The starting design was a 116-residue nanobody that sat across the strands and adjoining loops of its target, a Hypervirulence associated protein TUDOR domain-containing protein.

Target: MSEPLEVGDRVSWNTPQGRTRGEVVAEKTRDFTHDGQKFTASQEEPAYLVQSEKSGATAAHQRSALRKLPHGGA

Starting design: QLQLVESGGGLVQAGGSLRLSCTASGSAESMGWFRQGPGKEREFVAVIFMARGRTYYVDSVKGRFTISRDNAKNTLYLQMNSLKSEDTAVYYCAARDTGYNLRDYWGKGTRVTVSS

Structure prediction before any mutation:
């Protein structure tokens, strides 16, 4: 199906300010809180912490919200 | 609680260099530098991603600033060369990490003043 993500993979996703790019900085396999919001995660459906290379902002997303980018890609 | 302590700021003439340091009390998944100039919003400067060591910079500092890290000392550096008056700002070290209660951590900042 979709290729799994690893910490260090380059990804893109949508933000309120537009589409951005960055890197997966962590995988969460249990429920967690980000910015005061609870997120559901499990080993079967992990969540990923991503950080924008353009703004330094961090967000949490499930796999379906993330597009994996080619290594070194433009 | 993660603590970040910056140092290395000061007064420098345009064209000069400074090296900023930030010592972290623990591990972080990424670390970076932000700055806030007089009357401006805080802006992103640079980030280093710990997994593969990739670095990224705001366009205005590319080729002049280098972010790096000494993992053994838990210390982040920003080498600033060819400084310009528009680089005048308070520089903040930031870290983006927690286990299951995510928080942003910021240092108190170190002031850099670039004079003509």
């Amino acid at each position: 199906m979709s290729e799994p993500l690893e910490v260090g993979d380059r990804v893109s996703w949508n933000t309120p300010q537009g589409r951005t790019r960055g890197e997966v900085v962590a995988e969460k396999t249990r429920d967690f809180t980000h910015d005061g919001q609870k997120f559901t995660a499990s080993q079967e459906e992990p969540a990923y912490l991503v950080q924008s290379e353009k703004s330094g902002a961090t967000a949490a997303h499930q796999r379906s919200a993330l597009r994996k980018l080619p290594h070194g890609g433009a | 609680q993660l603590q970040l302590v910056e140092s290395g700021g000061g007064l420098v003439q345009a064209g000069g260099s400074l090296r900023l340091s930030c010592t972290a009390s623990g591990s972080a998944e990424s670390m970076g530098w932000f700055r806030q100039g007089p009357g401006k919003e805080r802006e992103f400067v640079a980030v280093i991603f710990m997994a593969r060591g990739r670095t990224y910079y705001v366009d205005s500092v590319k080729g002049r600033f280098t972010i790096s890290r000494d993992n053994a000392k838990n210390t982040l550096y920003l080498q600033m060369n060819s400084l310009k008056s528009e680089d005048t700002a308070v520089y903040y070290c930031a870290a983006r990490d927690t286990g299951y209660n995510l928080r942003d951590y910021w240092g108190k900042g170190t002031r850099v003043t670039v004079s003509s």

Residues are numbered sequentially along each chain, not by an antibody scheme. The binder's second recognition loop, CDR2, covered target Glu23, Val25 and the stretch from Glu6 to Arg10. Its CDR3 ran alongside target Thr33, pairing backbone to backbone, while CDR1 reached target Gln51 and framework Phe44 rested on target Lys54, Ser55 and Gly56.

All structures and binding effects here came from computation, not measurement. Each trial mutated the best design so far, the incumbent, and was compared with it.

## Trial 1: R52D

R52D lowered predicted affinity and was dropped. In CDR2, Arg52 had formed salt bridges with target Glu6 and Asp9 and lain against Gly8. The variant could not be placed reliably, but an aspartate would plausibly be repelled by that acidic patch.

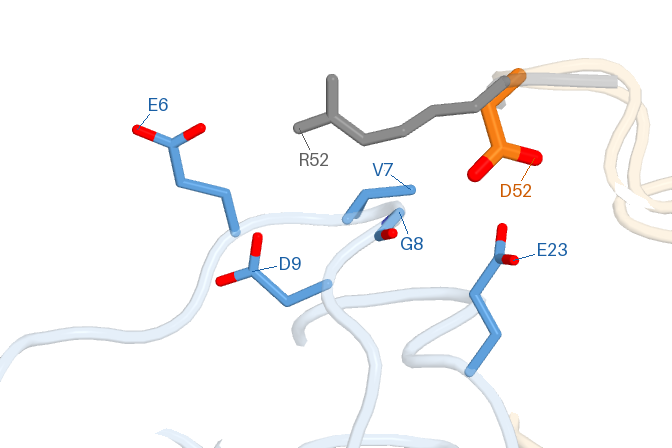
R52D on the earlier pose, with the old side chain gray, the new one orange, and target Glu6, Gly8 and Asp9 among the residues in blue. In every panel, a dashed line is a polar contact in that particular model; some don't hold up in repeat predictions, and the text doesn't count them.

## Trial 2: L102F

L102F left the modelled interaction about the same, so leucine stayed. In CDR3, Leu102 had touched target Phe32, His34 and Leu49 and paired with the backbone of Thr33. Phenylalanine traded the Phe32 and Thr33 contacts for target Thr58, while binder Tyr100 left target Lys28 and gained a hydrogen bond to Arg30. These changes may have cancelled.

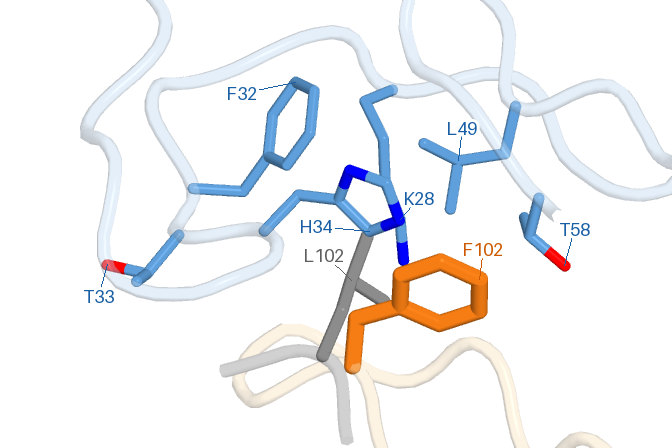
L102F beside target Phe32, Thr33, His34, Leu49 and Thr58.

## Trial 3: L102V

L102V came out ahead in the prediction and became the incumbent. Valine lost contact with target Phe32 but held His34 and Leu49, and its backbone bonded to Asp35 as well as Thr33. Branching at the beta carbon favors an extended backbone, which may have helped this pairing.

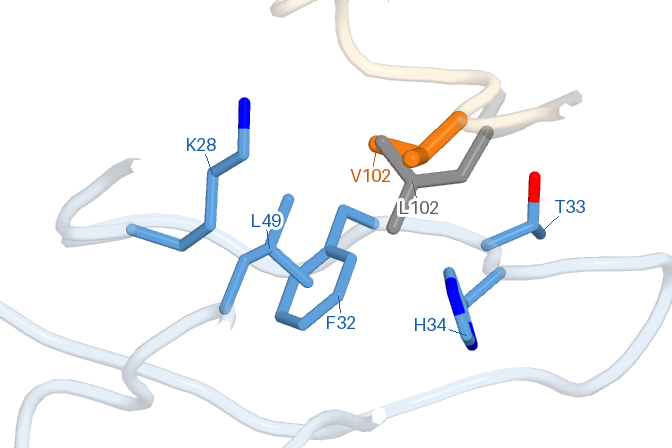
L102V beside target Phe32, Thr33, His34 and Leu49.

## Trial 4: F49S

F49S made the modelled interaction far weaker and was discarded. Phe49, in CDR2, had covered target Glu23, Val25 and Gln51. No dependable pose emerged with serine, which was probably too small and polar to cover the hydrophobic surface around Val25.

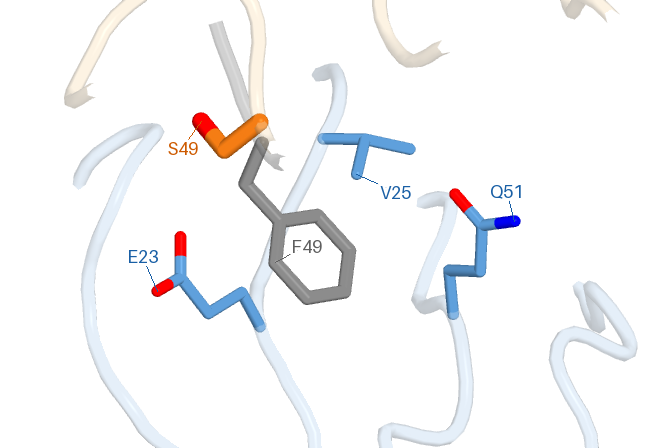
F49S laid onto the earlier pose, with target Glu23, Val25 and Gln51.

## Trial 5: F49L

With F49L, predicted affinity hardly moved, and the incumbent stood. Leucine retained target Glu23 and Val25 but not Gln51. Binder Tyr56 gained a hydrogen bond to target Glu23, and binder Glu29 left target Val25. An aromatic ring appeared unnecessary here.

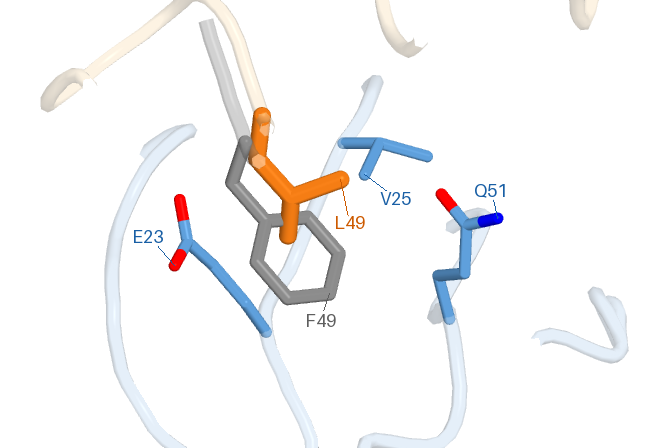
F49L facing target Glu23, Val25 and Gln51.

## Trial 6: F49I

F49I raised predicted affinity and was carried forward. Like leucine, isoleucine met target Glu23 and Val25 and came with the new bond from binder Tyr56, but this time binder Glu29 kept its contact. Its shape may simply have suited the patch better.

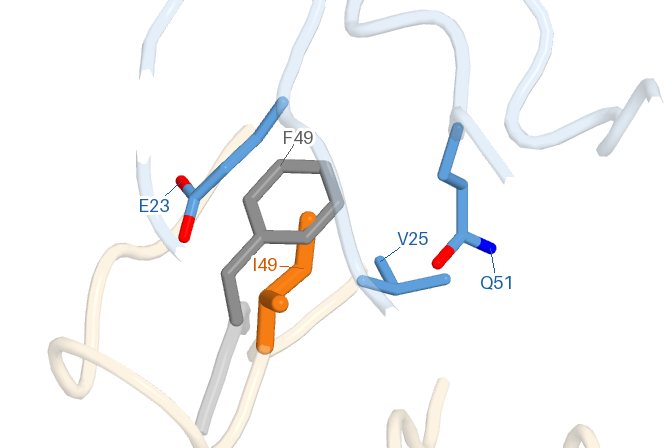
F49I facing target Glu23, Val25 and Gln51.

## Trial 7: S30P

S30P fell far behind in the prediction and was rejected. Ser30, in CDR1, had hydrogen-bonded to target Gln51; proline made no lasting contact, and the pose shifted. Binder Arg96 lost its hold on target Asp35 and Thr58, and binder Tyr100 left target Arg30. Proline lacks a hydrogen-bond donor and constrains the backbone, either of which could have unsettled the interface.

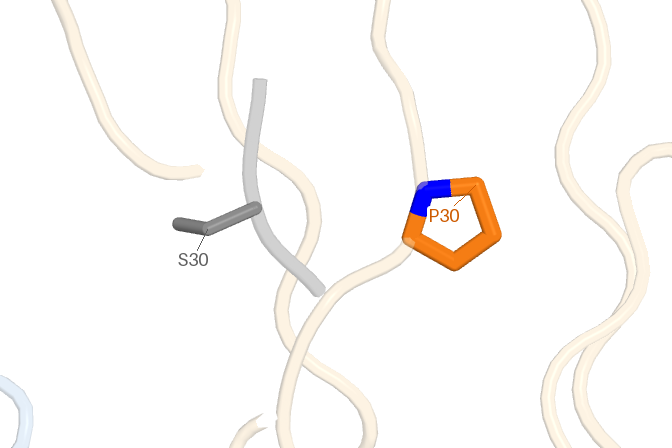
S30P, with the old binder laid onto the new pose and no target residue near enough to draw.

## Trial 8: R54H

R54H came out level in the prediction and was not adopted. In CDR2, Arg54 had formed a salt bridge with target Glu23, bonded to the backbone of Gly8 and leaned on Arg10. Histidine engaged only Glu23, through packing and a hydrogen bond, which apparently sufficed.

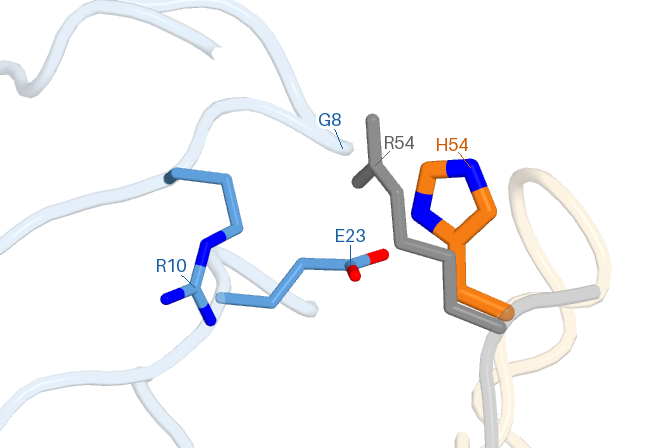
R54H near target Gly8, Arg10 and Glu23.

## Trial 9: I49M+Y100I

The modelled interaction got weaker with I49M+Y100I, and neither mutation was kept. Methionine exchanged target Val25 for Gln51. Ile100 preserved the backbone bond to target Thr33 but lost tyrosine's contacts with Lys28, Arg30 and Phe32. Binder Arg96 and Val102 both let go of target Asp35, although Val102 gained target Phe32. The cost could not be assigned to either mutation alone.

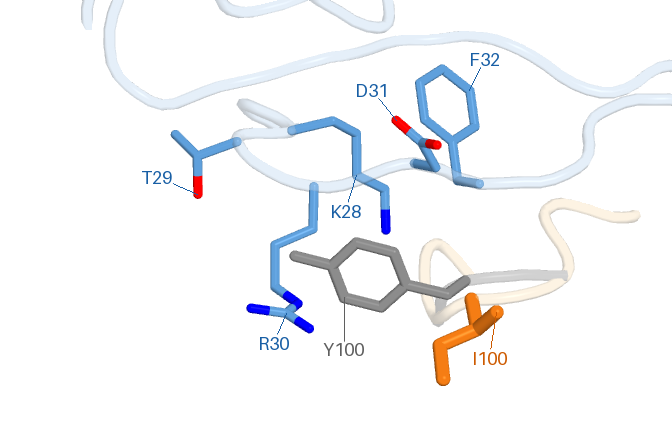
Y100I alongside target Lys28 through Phe32.

## Trial 10: D104T

Predicted affinity was higher with D104T, which joined the incumbent. Near the end of CDR3, both aspartate and threonine only grazed target Asp35, so the contacts did not explain the gain. Relief of repulsion between two acidic residues was one possibility.

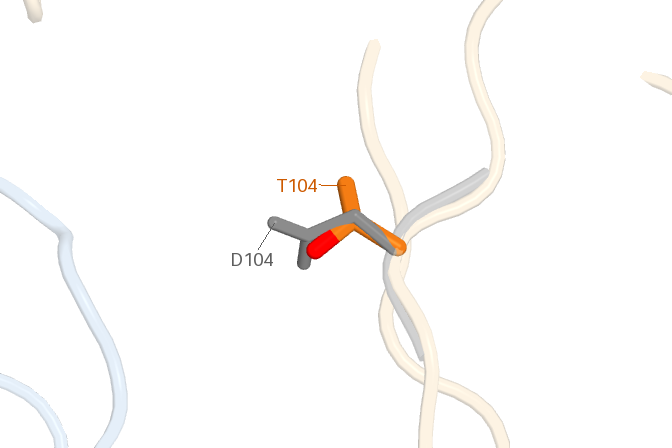
D104T, with no target residue near enough to draw.

## Trial 11: N101Y

N101Y came out behind in the prediction, so asparagine remained. Asn101, in CDR3, had hydrogen-bonded to target Thr33, which tyrosine merely brushed. Binder Tyr100 switched from target Lys28 and Arg30 to Asp31 and Thr33, and binder Thr98 reached target Leu49. The new packing seemingly did not repay the lost bond.

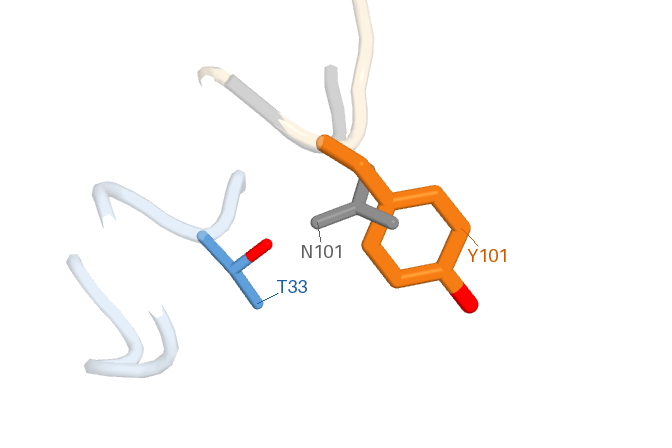
N101Y next to target Thr33.

## Trial 12: I49N+Y56E

I49N+Y56E gave far lower predicted affinity and was discarded. Binder Ile49 had covered target Glu23 and Val25, while Tyr56, at the edge of CDR2, had bonded to target Arg10 and Glu23 and touched Glu53. The variant had no trustworthy pose. A polar group over Val25, an acid near two glutamates, or both could have been responsible.

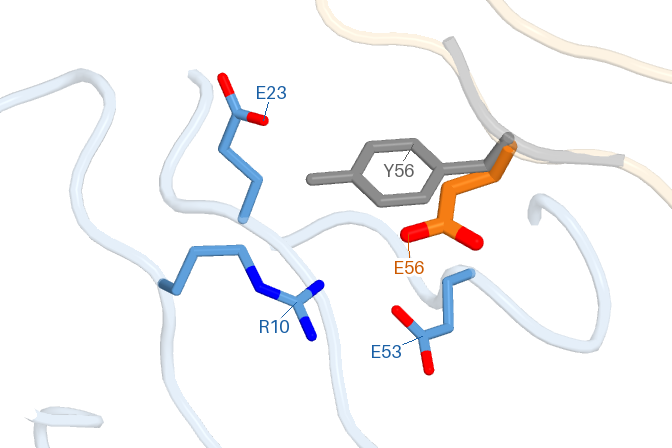
Y56E laid onto the earlier pose, with target Arg10, Glu23 and Glu53.

## Trial 13: R96N+Y100E

R96N+Y100E strengthened the modelled interaction, and both CDR3 mutations were kept. Asn96 still touched target Thr58 but gave up arginine's hydrogen bond to it and salt bridge to Asp35. Glu100 retained only the backbone bond to target Thr33. Meanwhile, binder Thr98 gained target Leu49 and binder Val102 gained target Phe32. The loop may have settled better, though this trial could not separate the two mutations.

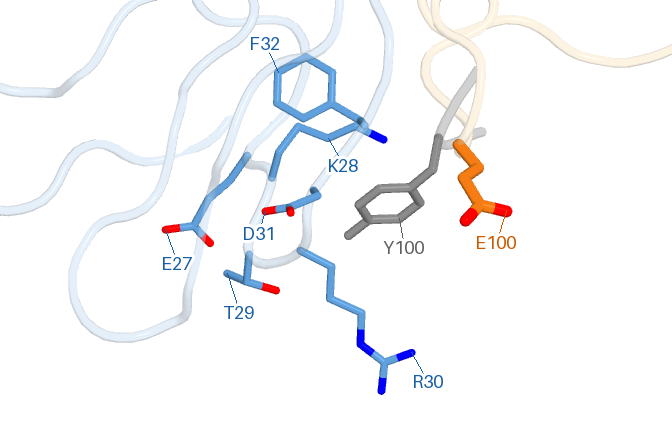
Y100E alongside target Glu27 through Phe32.

## Trial 14: E100Y

E100Y left predicted affinity essentially unchanged, and glutamate stayed. The restored tyrosine lay against target Arg30 and Phe32 and kept the Thr33 backbone bond, while binder Val102 lost target Phe32. Since this variant carried Asn96 without Glu100, it pointed to R96N as the likely source of the preceding gain.

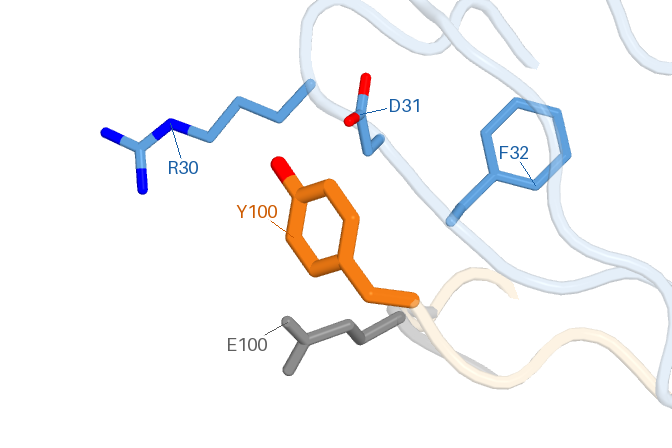
E100Y near target Arg30, Asp31 and Phe32.

## Trial 15: A51S+E100I

A51S+E100I weakened the modelled interaction and was dropped. In CDR2, Ala51 had rested on target Val7, whereas serine only skimmed Val7, Gly8 and Glu23. Ile100 made the same backbone bond as glutamate. Losing a small hydrophobic contact was a plausible cause, but neither mutation was tested alone.

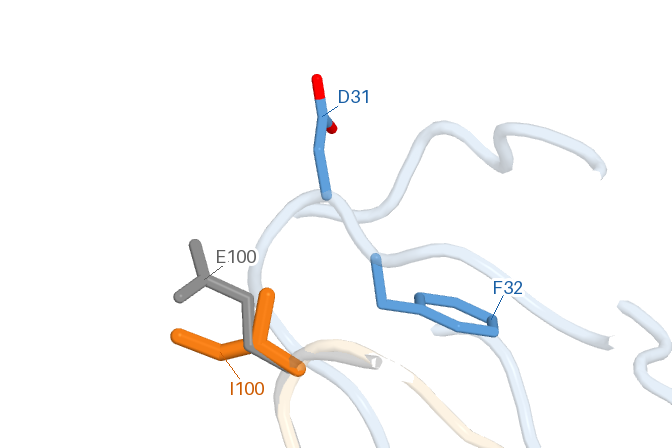
E100I near target Asp31 and Phe32.

## Trial 16: T98L

T98L roughly tied with the incumbent in the prediction and was not retained. Like threonine at this CDR3 position, leucine touched target Ala26 and Leu49 and bonded through its backbone to Lys28. It also reached target Val25, and binder Ile49 picked up target Gln51, but the added packing brought no evident benefit.

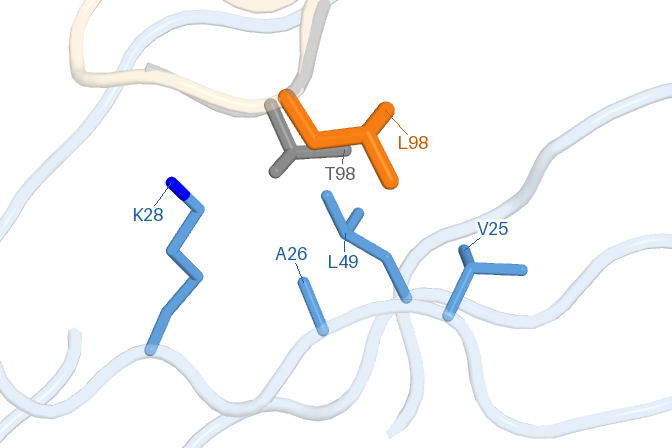
T98L among target Val25, Ala26, Lys28 and Leu49.

## The final design

The best design came from trial 13 and finished far ahead of the start in the prediction. It carried F49I+R96N+Y100E+L102V+D104T, and its interface was modelled with confidence.

Final design: QLQLVESGGGLVQAGGSLRLSCTASGSAESMGWFRQGPGKEREFVAVIIMARGRTYYVDSVKGRFTISRDNAKNTLYLQMNSLKSEDTAVYYCAANDTGENVRTYWGKGTRVTVSS

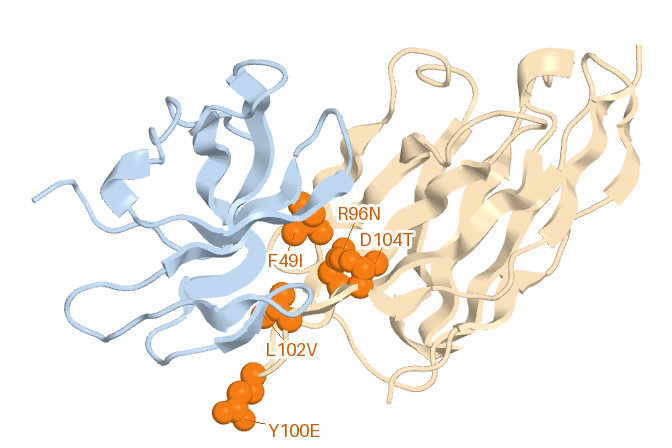
The final complex, with the target pale blue, the binder pale orange, and side chains that differ from the start as orange spheres.

## What the target wanted

Around CDR2, the predictions favored a hydrophobic residue at binder position 49 over target Val25, with isoleucine the best tried. Beside it, binder Tyr56 and either arginine or histidine at 54 supplied polar partners for target Glu23, and binder Ala51 covered target Val7. Arginine was preferred to aspartate at binder position 52, although its salt bridges were absent from the final model. In CDR1, Ser30 held target Gln51.

Along CDR3, the predictions favored backbone bonds to target Lys28, Thr33 and Asp35, with binder Asn101 adding a hydrogen bond and Val102 providing compact hydrophobic packing. Neutral polar residues appeared to suit binder positions 96 and 104. There was more freedom at 98, which accepted threonine or leucine, and at 100, which accepted glutamate or tyrosine.

The predictions disfavored proline at binder position 30, serine at 49, aspartate at 52 and tyrosine at 101. Methionine or asparagine at 49, serine at 51, glutamate at 56 and isoleucine at 100 also warranted caution, but they were tried only in pairs, so their individual effects remained unknown.